The target is phage tail protein X from Bacillota.

Target sequence: MNNYDDYYDYETINGDTWDTISLDFYDDEGYSTEIMNENPKYIKVIIFDTGVKLKIPVIEEESKSTLPPWKRNDE

Starting nanobody binder, numbered sequentially like the target: QVQLQESGGGLVQAGGSLRLSCAASGSTSGINLMGWYRQAPGKQRELVAVIVNGRPLYADSVKGRFTISRDNAKNTVYLQMDSLRPEDTAVYYCNAGRSLIRRDQYWGQGTQVTVSS

Folding the sequences together gives this model.
């Protein structure tokens, strides 16, 4: 499986950074690397212009399933 | 601690419209995300739309047809569904949480939407 099952499409506004996007969607700047990893073609961007299309993952943390992630779809 | 109640589902003809509502009650002060998932029979639950800190986000399959909004005073999220198609037929689940981190998320019981051709 890839890192995440679900993504939303986001279009940047002028002045967005990886950190501010992380803060807005995850309530925490600490997930900026996760966004960057899903958008490798923009990794060199420091400050975004308006109109850049990014994939924003829904992050699964401390799943209530007792199964490991690689087992959830099989059994 | 947080209860979610969906309403507004039903049967509608293709090309028609429905508006779903979901009201949050209880300890709602930390809820920055409200949104909708759906599940058709025999399929996995899929995301539809979410509003996080006033920013709406949409799945590609519904972009341009569905509009999400939130009334913060009522702790209620709405999903306006226009140009409905038979493939939109599903149980629609409201969800709420702090962010796009799926931690301590709350879910409603679901409301059926059926789109006939």
């Amino acid at each position: 499986m890839n890192n995440y099952d679900d993504y939303y499409d986001y279009e940047t506004i002028n002045g967005d950074t990886w950190d501010t996007i992380s803060l807005d969607f995850y309530d925490d700047e600490g997930y900026s690397t996760e966004i960057m990893n899903e958008n490798p073609k923009y990794i060199k961007v420091i400050i975004f212009d308006t109109g850049v299309k990014l994939k924003i993952p829904v992050i699964e943390e401390e799943s209530k399933s007792t199964l490991p992630p690689w087992k959830r779809n099989d059994e | 601690q947080v209860q979610l109640q969906e309403s507004g589902g039903g049967l509608v003809q293709a090309g028609g419209s429905l508006r779903l509502s979901c009201a949050a009650s209880g300890s709602t002060s930390g809820i920055n995300l409200m949104g909708w998932y759906r599940q058709a029979p025999g399929k996995q639950r899929e995301l539809v739309a979410v509003i996080v800190n006033g920013r709406p986000l949409y799945a590609d399959s519904v972009k341009g047809r569905f509009t999400i909004s939130r009334d913060n005073a009522k702790n209620t999220v709405y999903l306006q569904m226009d140009s409905l198609r038979p493939e939109d037929t599903a149980v629609y689940y409201c969800n709420a949480g702090r962010s796009l981190i799926r931690r301590d998320q709350y879910w409603g019981q679901g409301t059926q939407v059926t789109v006939s051709s």

All structures and binding effects here are computed predictions rather than measurements.

Is the binder replacement N32K, in CDR1, affinity-enhancing, affinity-reducing or affinity-neutral?

Prediction: Affinity-neutral. N32 has no steady contact, while lysine forms a salt bridge with target D27. The added charge pair brings no clear benefit, and the starting design remains the parent sequence.

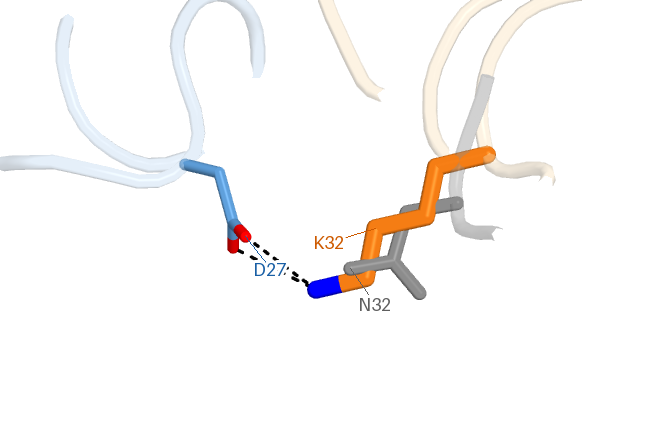
N32K beside target D27, with the old side chain gray, the new one orange and target residues blue. Dashes in these pictures mark polar contacts in a single prediction; the discussion ignores those that don't recur across predictions.

Does I101T, in CDR3, make a better or a worse binder?

Prediction: Neither; it stays comparable. Threonine keeps isoleucine's packing against target Y26 and Y31 but loses E61, and binder R102 loses its backbone hydrogen bond to target I59. A new salt bridge from binder R98 to target D27 may compensate. I101 stays.

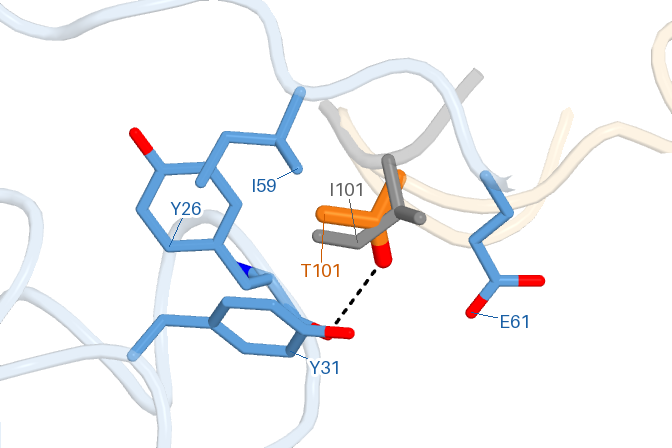
I101T with target Y26, Y31, I59 and E61.

Does I101V bind at least as well as the parent sequence?

Prediction: Yes, it matches it. Valine preserves the contacts with target Y26, Y31 and E61 and adds I59. Like isoleucine and threonine, it branches next to the backbone, a shape that seems to suit this site. The parent sequence is unchanged.

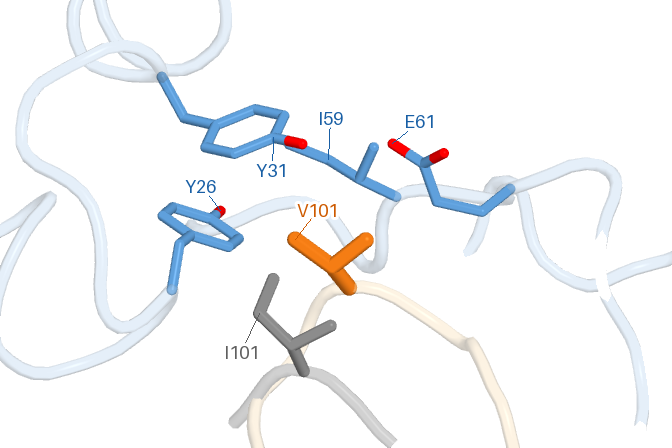
I101V with target Y26, Y31, I59 and E61.

How would you categorise the effect of L33E+S99F on affinity?

Prediction: Affinity-reducing. L33, in CDR1, has no stable contact, while S99, in CDR3, rests against target Y26. The design cannot be placed reliably on the target, and neither replacement can be blamed alone. Both are dropped.

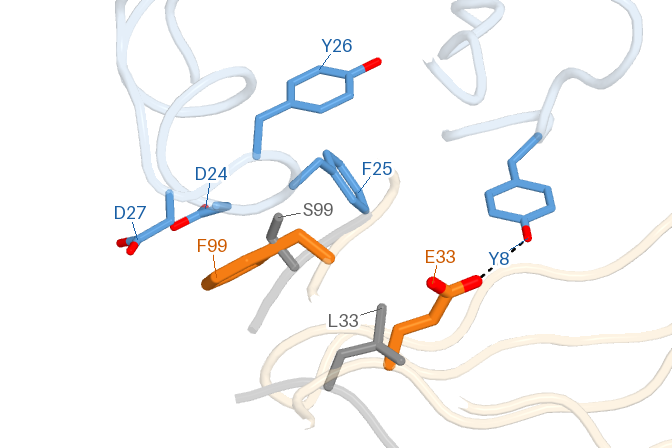
L33E+S99F with target Y8, D24, F25, Y26 and D27.

Is the binder better or worse with Y58Q, in CDR2?

Prediction: Better. Tyrosine only grazes target Y8 and D9, whereas glutamine forms a backbone-to-backbone hydrogen bond with D9. Removing the ring may let the main chains settle together. Binder R98 also gains a salt bridge with target D27, and binder R103 packs against target E61. Y58Q joins the parent sequence.

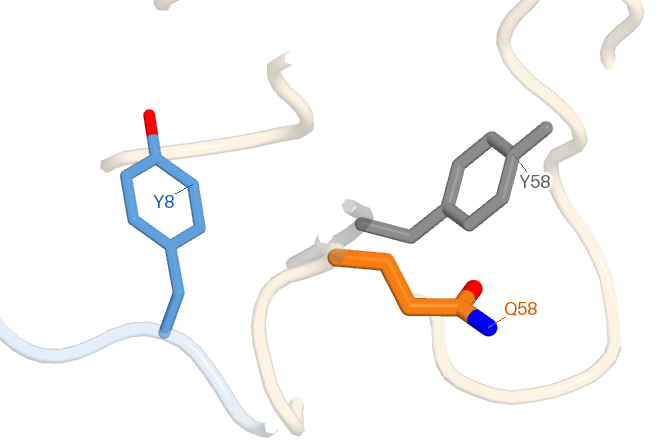
Y58Q beside target Y8.

Does R102L, in CDR3, meet the standard of the new parent sequence?

Prediction: Yes, it is about level. Leucine gives up arginine's salt bridges with target D6 and E60 and its backbone bond to E61. It retains the packing against V58 and E60 and the backbone bond to I59, while binder K63 gains a salt bridge with target D9. Positive charge at 102 appears dispensable, but R102 stays.

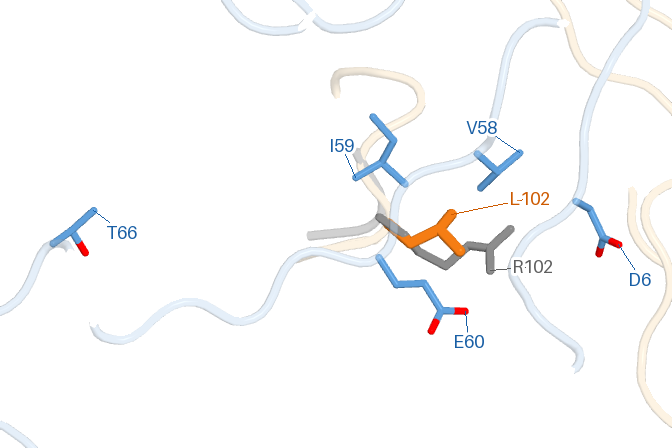
R102L with target D6, V58, I59, E60 and T66.

Does S99K enhance affinity, reduce it or leave it alone?

Prediction: It reduces it sharply. Serine sits against target Y26, and with lysine no dependable bound arrangement emerges. A long side chain may not fit here, even with acidic target D27 nearby. S99 is kept.

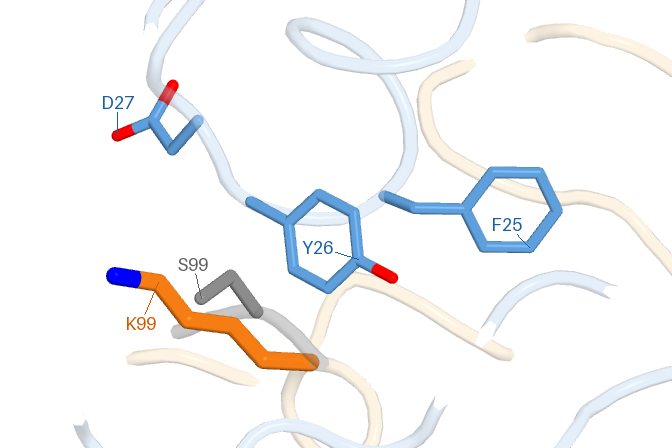
S99K with target F25, Y26 and D27.

Would you expect a better or a worse binder from L100Y, in CDR3?

Prediction: A much worse binder. Leucine nestles among target Y8, F25 and Y26 while its backbone hydrogen-bonds to F25 and I59. The tyrosine design has no trustworthy pose, perhaps because a rigid ring cannot fit this aromatic cluster. L100 remains.

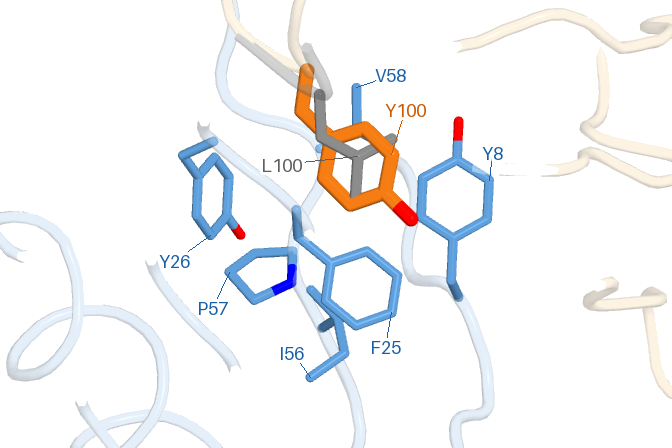
L100Y with target Y8, F25, Y26, I56, P57 and V58.

Is R102K at least as good as the parent sequence?

Prediction: No, it falls short. Lysine keeps the salt bridges with target D6 and E60 and the packing against V58 and E60, but loses the backbone bonds to I59 and E61. Binder Y37 and R45 also lose contact with target W70, and R45 with D6. Since leucine kept the I59 bond and held level, backbone pairing may matter more than charge. The replacement is set aside.

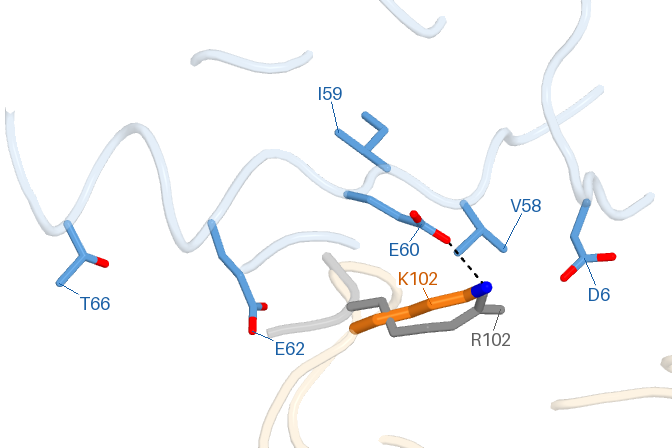
R102K with target D6, V58, I59, E60, E62 and T66.

Which category fits V50I, in CDR2: affinity-enhancing, affinity-reducing or affinity-neutral?

Prediction: Affinity-reducing. Valine lies against target Y8, and the isoleucine design has no reliable placement. Even one extra carbon may crowd this contact, so V50 stays.

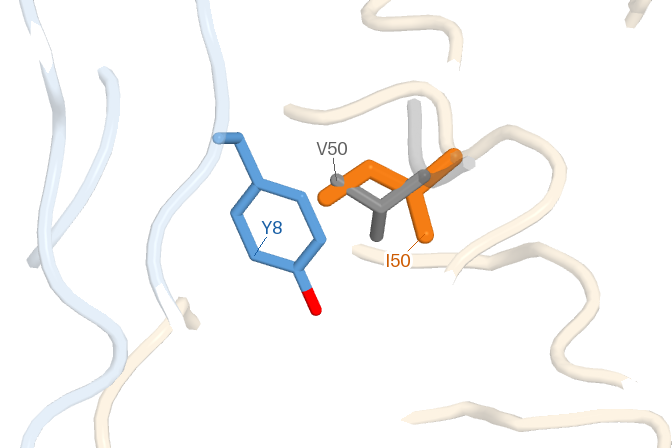
V50I beside target Y8.

Does S99Y leave the binder better or worse?

Prediction: Much worse. With tyrosine in place of the serine that touches target Y26, the complex cannot be modelled with confidence. Together with the lysine result, this suggests that position 99 has little room. The design is discarded.

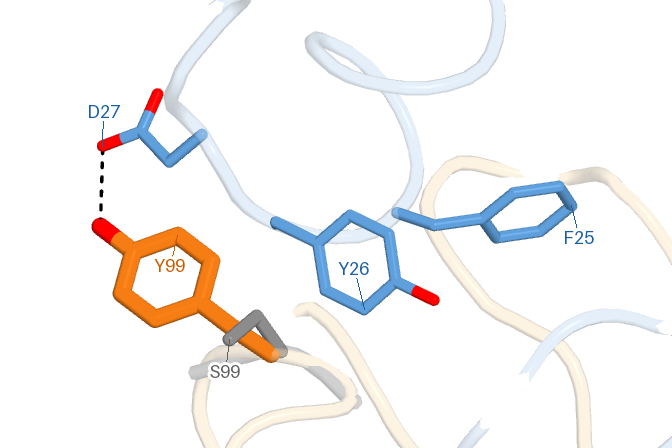
S99Y with target F25, Y26 and D27.

Can S99T+L100F equal or surpass the parent sequence?

Prediction: No, it falls far short. Both replacements enlarge residues that meet target Y26, and L100 also touches target Y8 and F25. No convincing pose results. Crowding is plausible, but the two effects cannot be separated, and neither replacement is kept.

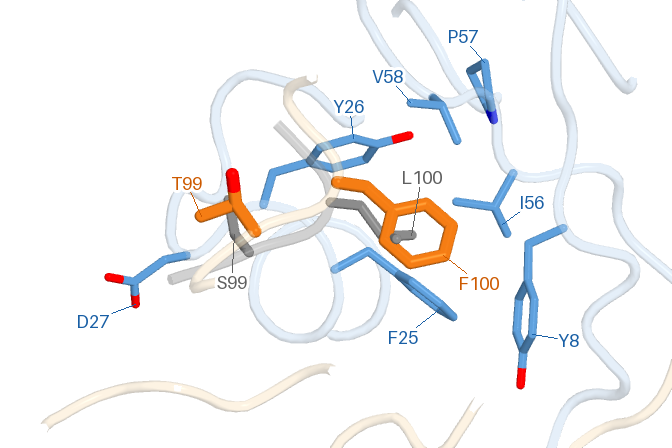
S99T+L100F with target Y8, F25, Y26, D27, I56, P57 and V58.

How should the affinity effect of L57F, in CDR2, be classed?

Prediction: Affinity-reducing. Leucine touches target Y8, Y10 and F25, but phenylalanine reaches only Y8. Binder R55 also stops packing against target D24 and F25. The ring seems to shift the binder, and new contacts from binder L100 to target I56 and V58 do not make up for it. The parent sequence stands.

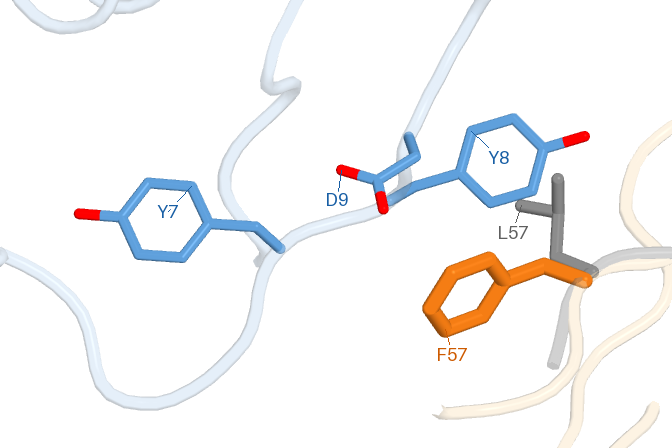
L57F with target Y7, Y8 and D9, the old binder laid onto the new pose.

Does L57A give a better or a worse binder?

Prediction: A much better binder. Alanine still touches target Y8, Y10 and F25, and binder N53 gains packing against target D24. The contacts change too little to explain so large a gain, though a methyl group may let CDR2 sit more comfortably against the rings. L57A is carried forward.

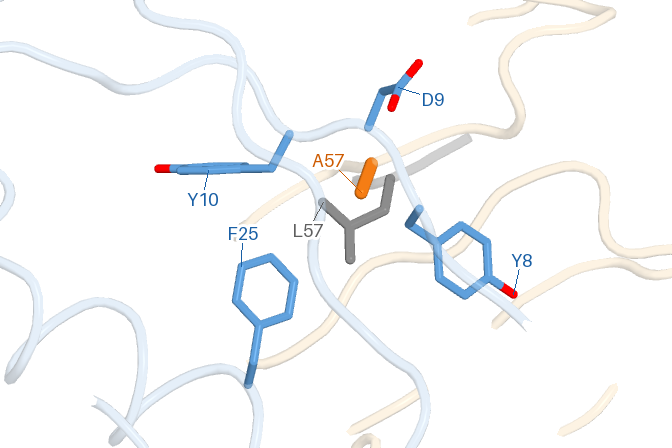
L57A with target Y8, D9, Y10 and F25.

Does N53R+R103K bind at least as well as this parent sequence?

Prediction: Yes, and it surpasses it. In CDR2, arginine trades asparagine's hydrogen bond to the target D24 backbone for a salt bridge with D27, while still packing against D24. In CDR3, R103 has no steady contact in this parent sequence, whereas lysine packs against target E61 and forms a salt bridge with it. Both suit the acidic surface, but neither can be credited alone. Both are adopted.

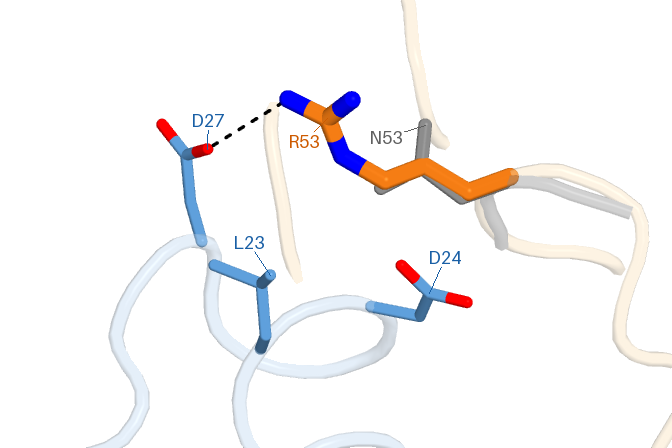
N53R, from N53R+R103K, with target L23, D24 and D27.

In this updated parent sequence, is R102K affinity-enhancing, affinity-reducing or affinity-neutral?

Prediction: Affinity-neutral. Lysine now loses arginine's salt bridges with target D6 and E60, but keeps the packing against V58 and E60 and the backbone bond to I59. Across the replacements at 102, the outcome tracks that backbone bond rather than the salt bridges. R102 is retained.

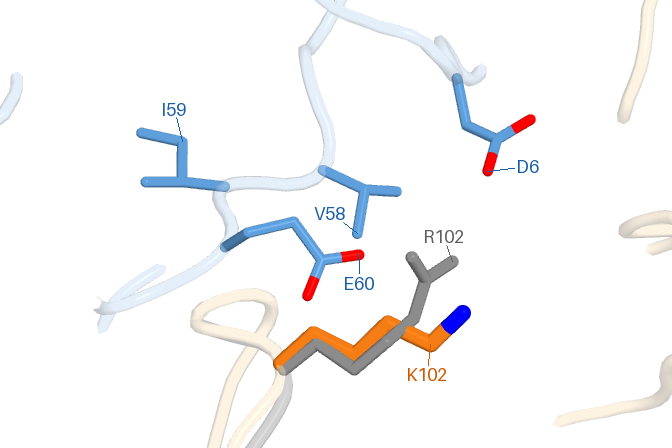
R102K with target D6, V58, I59 and E60.

Is the binder better or worse after A57T?

Prediction: Far worse. Alanine fits against target Y8 and Y10, while the threonine design finds no reliable pose. As with leucine and phenylalanine, the likely difficulty is size, possibly compounded here by branching and a polar hydroxyl. A57 stays.

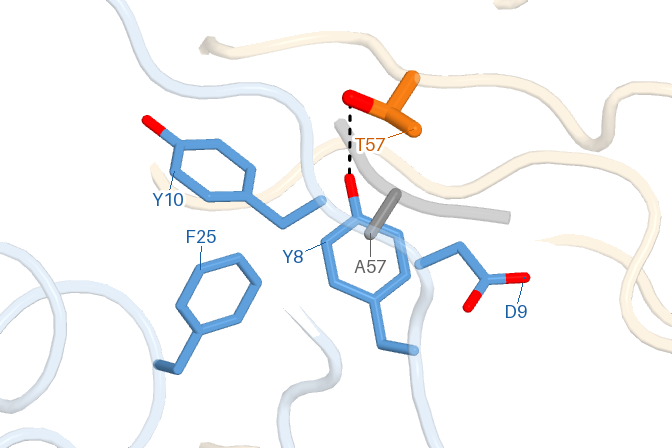
A57T with target Y8, D9, Y10 and F25.

Does I101Q reach the level of the parent sequence?

Prediction: No, it falls far below. Isoleucine packs against target Y26, Y31, I59 and E61. Glutamine hydrogen-bonds to Y31 and the Y26 backbone but packs only against Y31, and binder L100 and R102 both lose their backbone bonds to target I59. Unlike valine and threonine, it lacks the compact, branched shape that may hold this stretch in place. It is not kept.

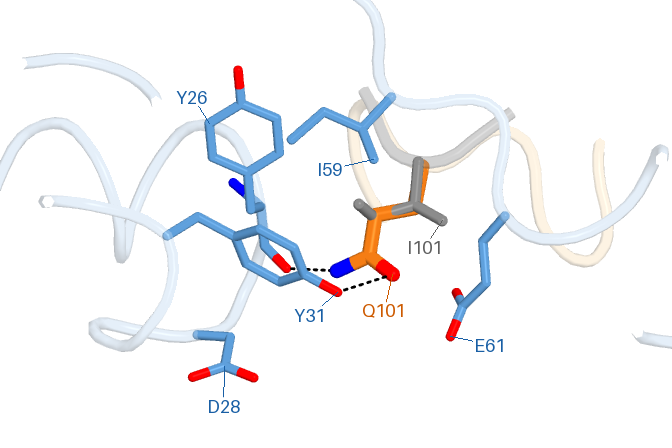
I101Q with target Y26, D28, Y31, I59 and E61.

How would you categorise R53K+R55L, both in CDR2?

Prediction: Strongly affinity-reducing. K53 keeps the salt bridge with target D27 but no longer packs against D24. R55 forms salt bridges with target D16 and D24, hydrogen-bonds to Y10 and packs against Y10, I21, D24 and F25, whereas leucine merely brushes Y10. Binder A57 also loses target Y10, and binder K63 loses target D9. Losing the R55 network is the likelier cause, though neither replacement is tested alone. Both arginines stay.

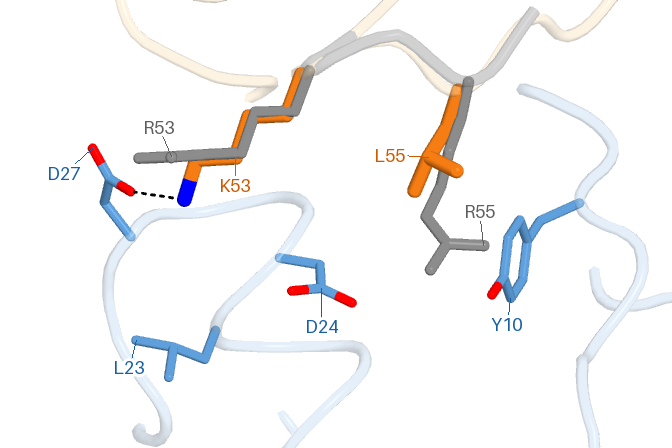
R53K+R55L with target Y10, L23, D24 and D27, the old binder laid onto the new pose.

The best design overall carries N53R+L57A+Y58Q+R103K. It has a confidently modelled interface and is predicted to bind far better than the starting design.

Final sequence: QVQLQESGGGLVQAGGSLRLSCAASGSTSGINLMGWYRQAPGKQRELVAVIVRGRPAQADSVKGRFTISRDNAKNTVYLQMDSLRPEDTAVYYCNAGRSLIRKDQYWGQGTQVTVSS

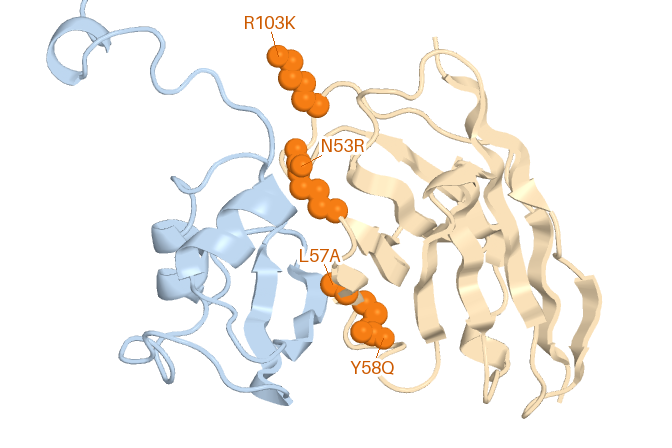
The whole final complex, with the target pale blue, the binder pale orange and side chains that differ from the start as orange spheres.

Against the target's aromatic patch of Y8, Y10, F25 and Y26, the predictions favor modest side chains on the binder: valine at 50, alanine at 57, serine at 99 and leucine at 100. Position 101 suits a compact, branched residue against target Y26 and Y31. They also favor backbone pairing, from binder Q58 to target D9 and from binder 100 and 102 to target I59, with some freedom in the side chain at 102.

Around this core, the modelled interface favors positive charge in particular places: binder R55 at target D16 and D24 and, as a jointly tested pair, binder R53 at target D27 and binder K103 at target E61. The predictions argue against enlarging binder positions 50, 57, 99 or 100, placing glutamine at 101, replacing R53 and R55 together, or assuming that an extra salt bridge is enough to improve binding.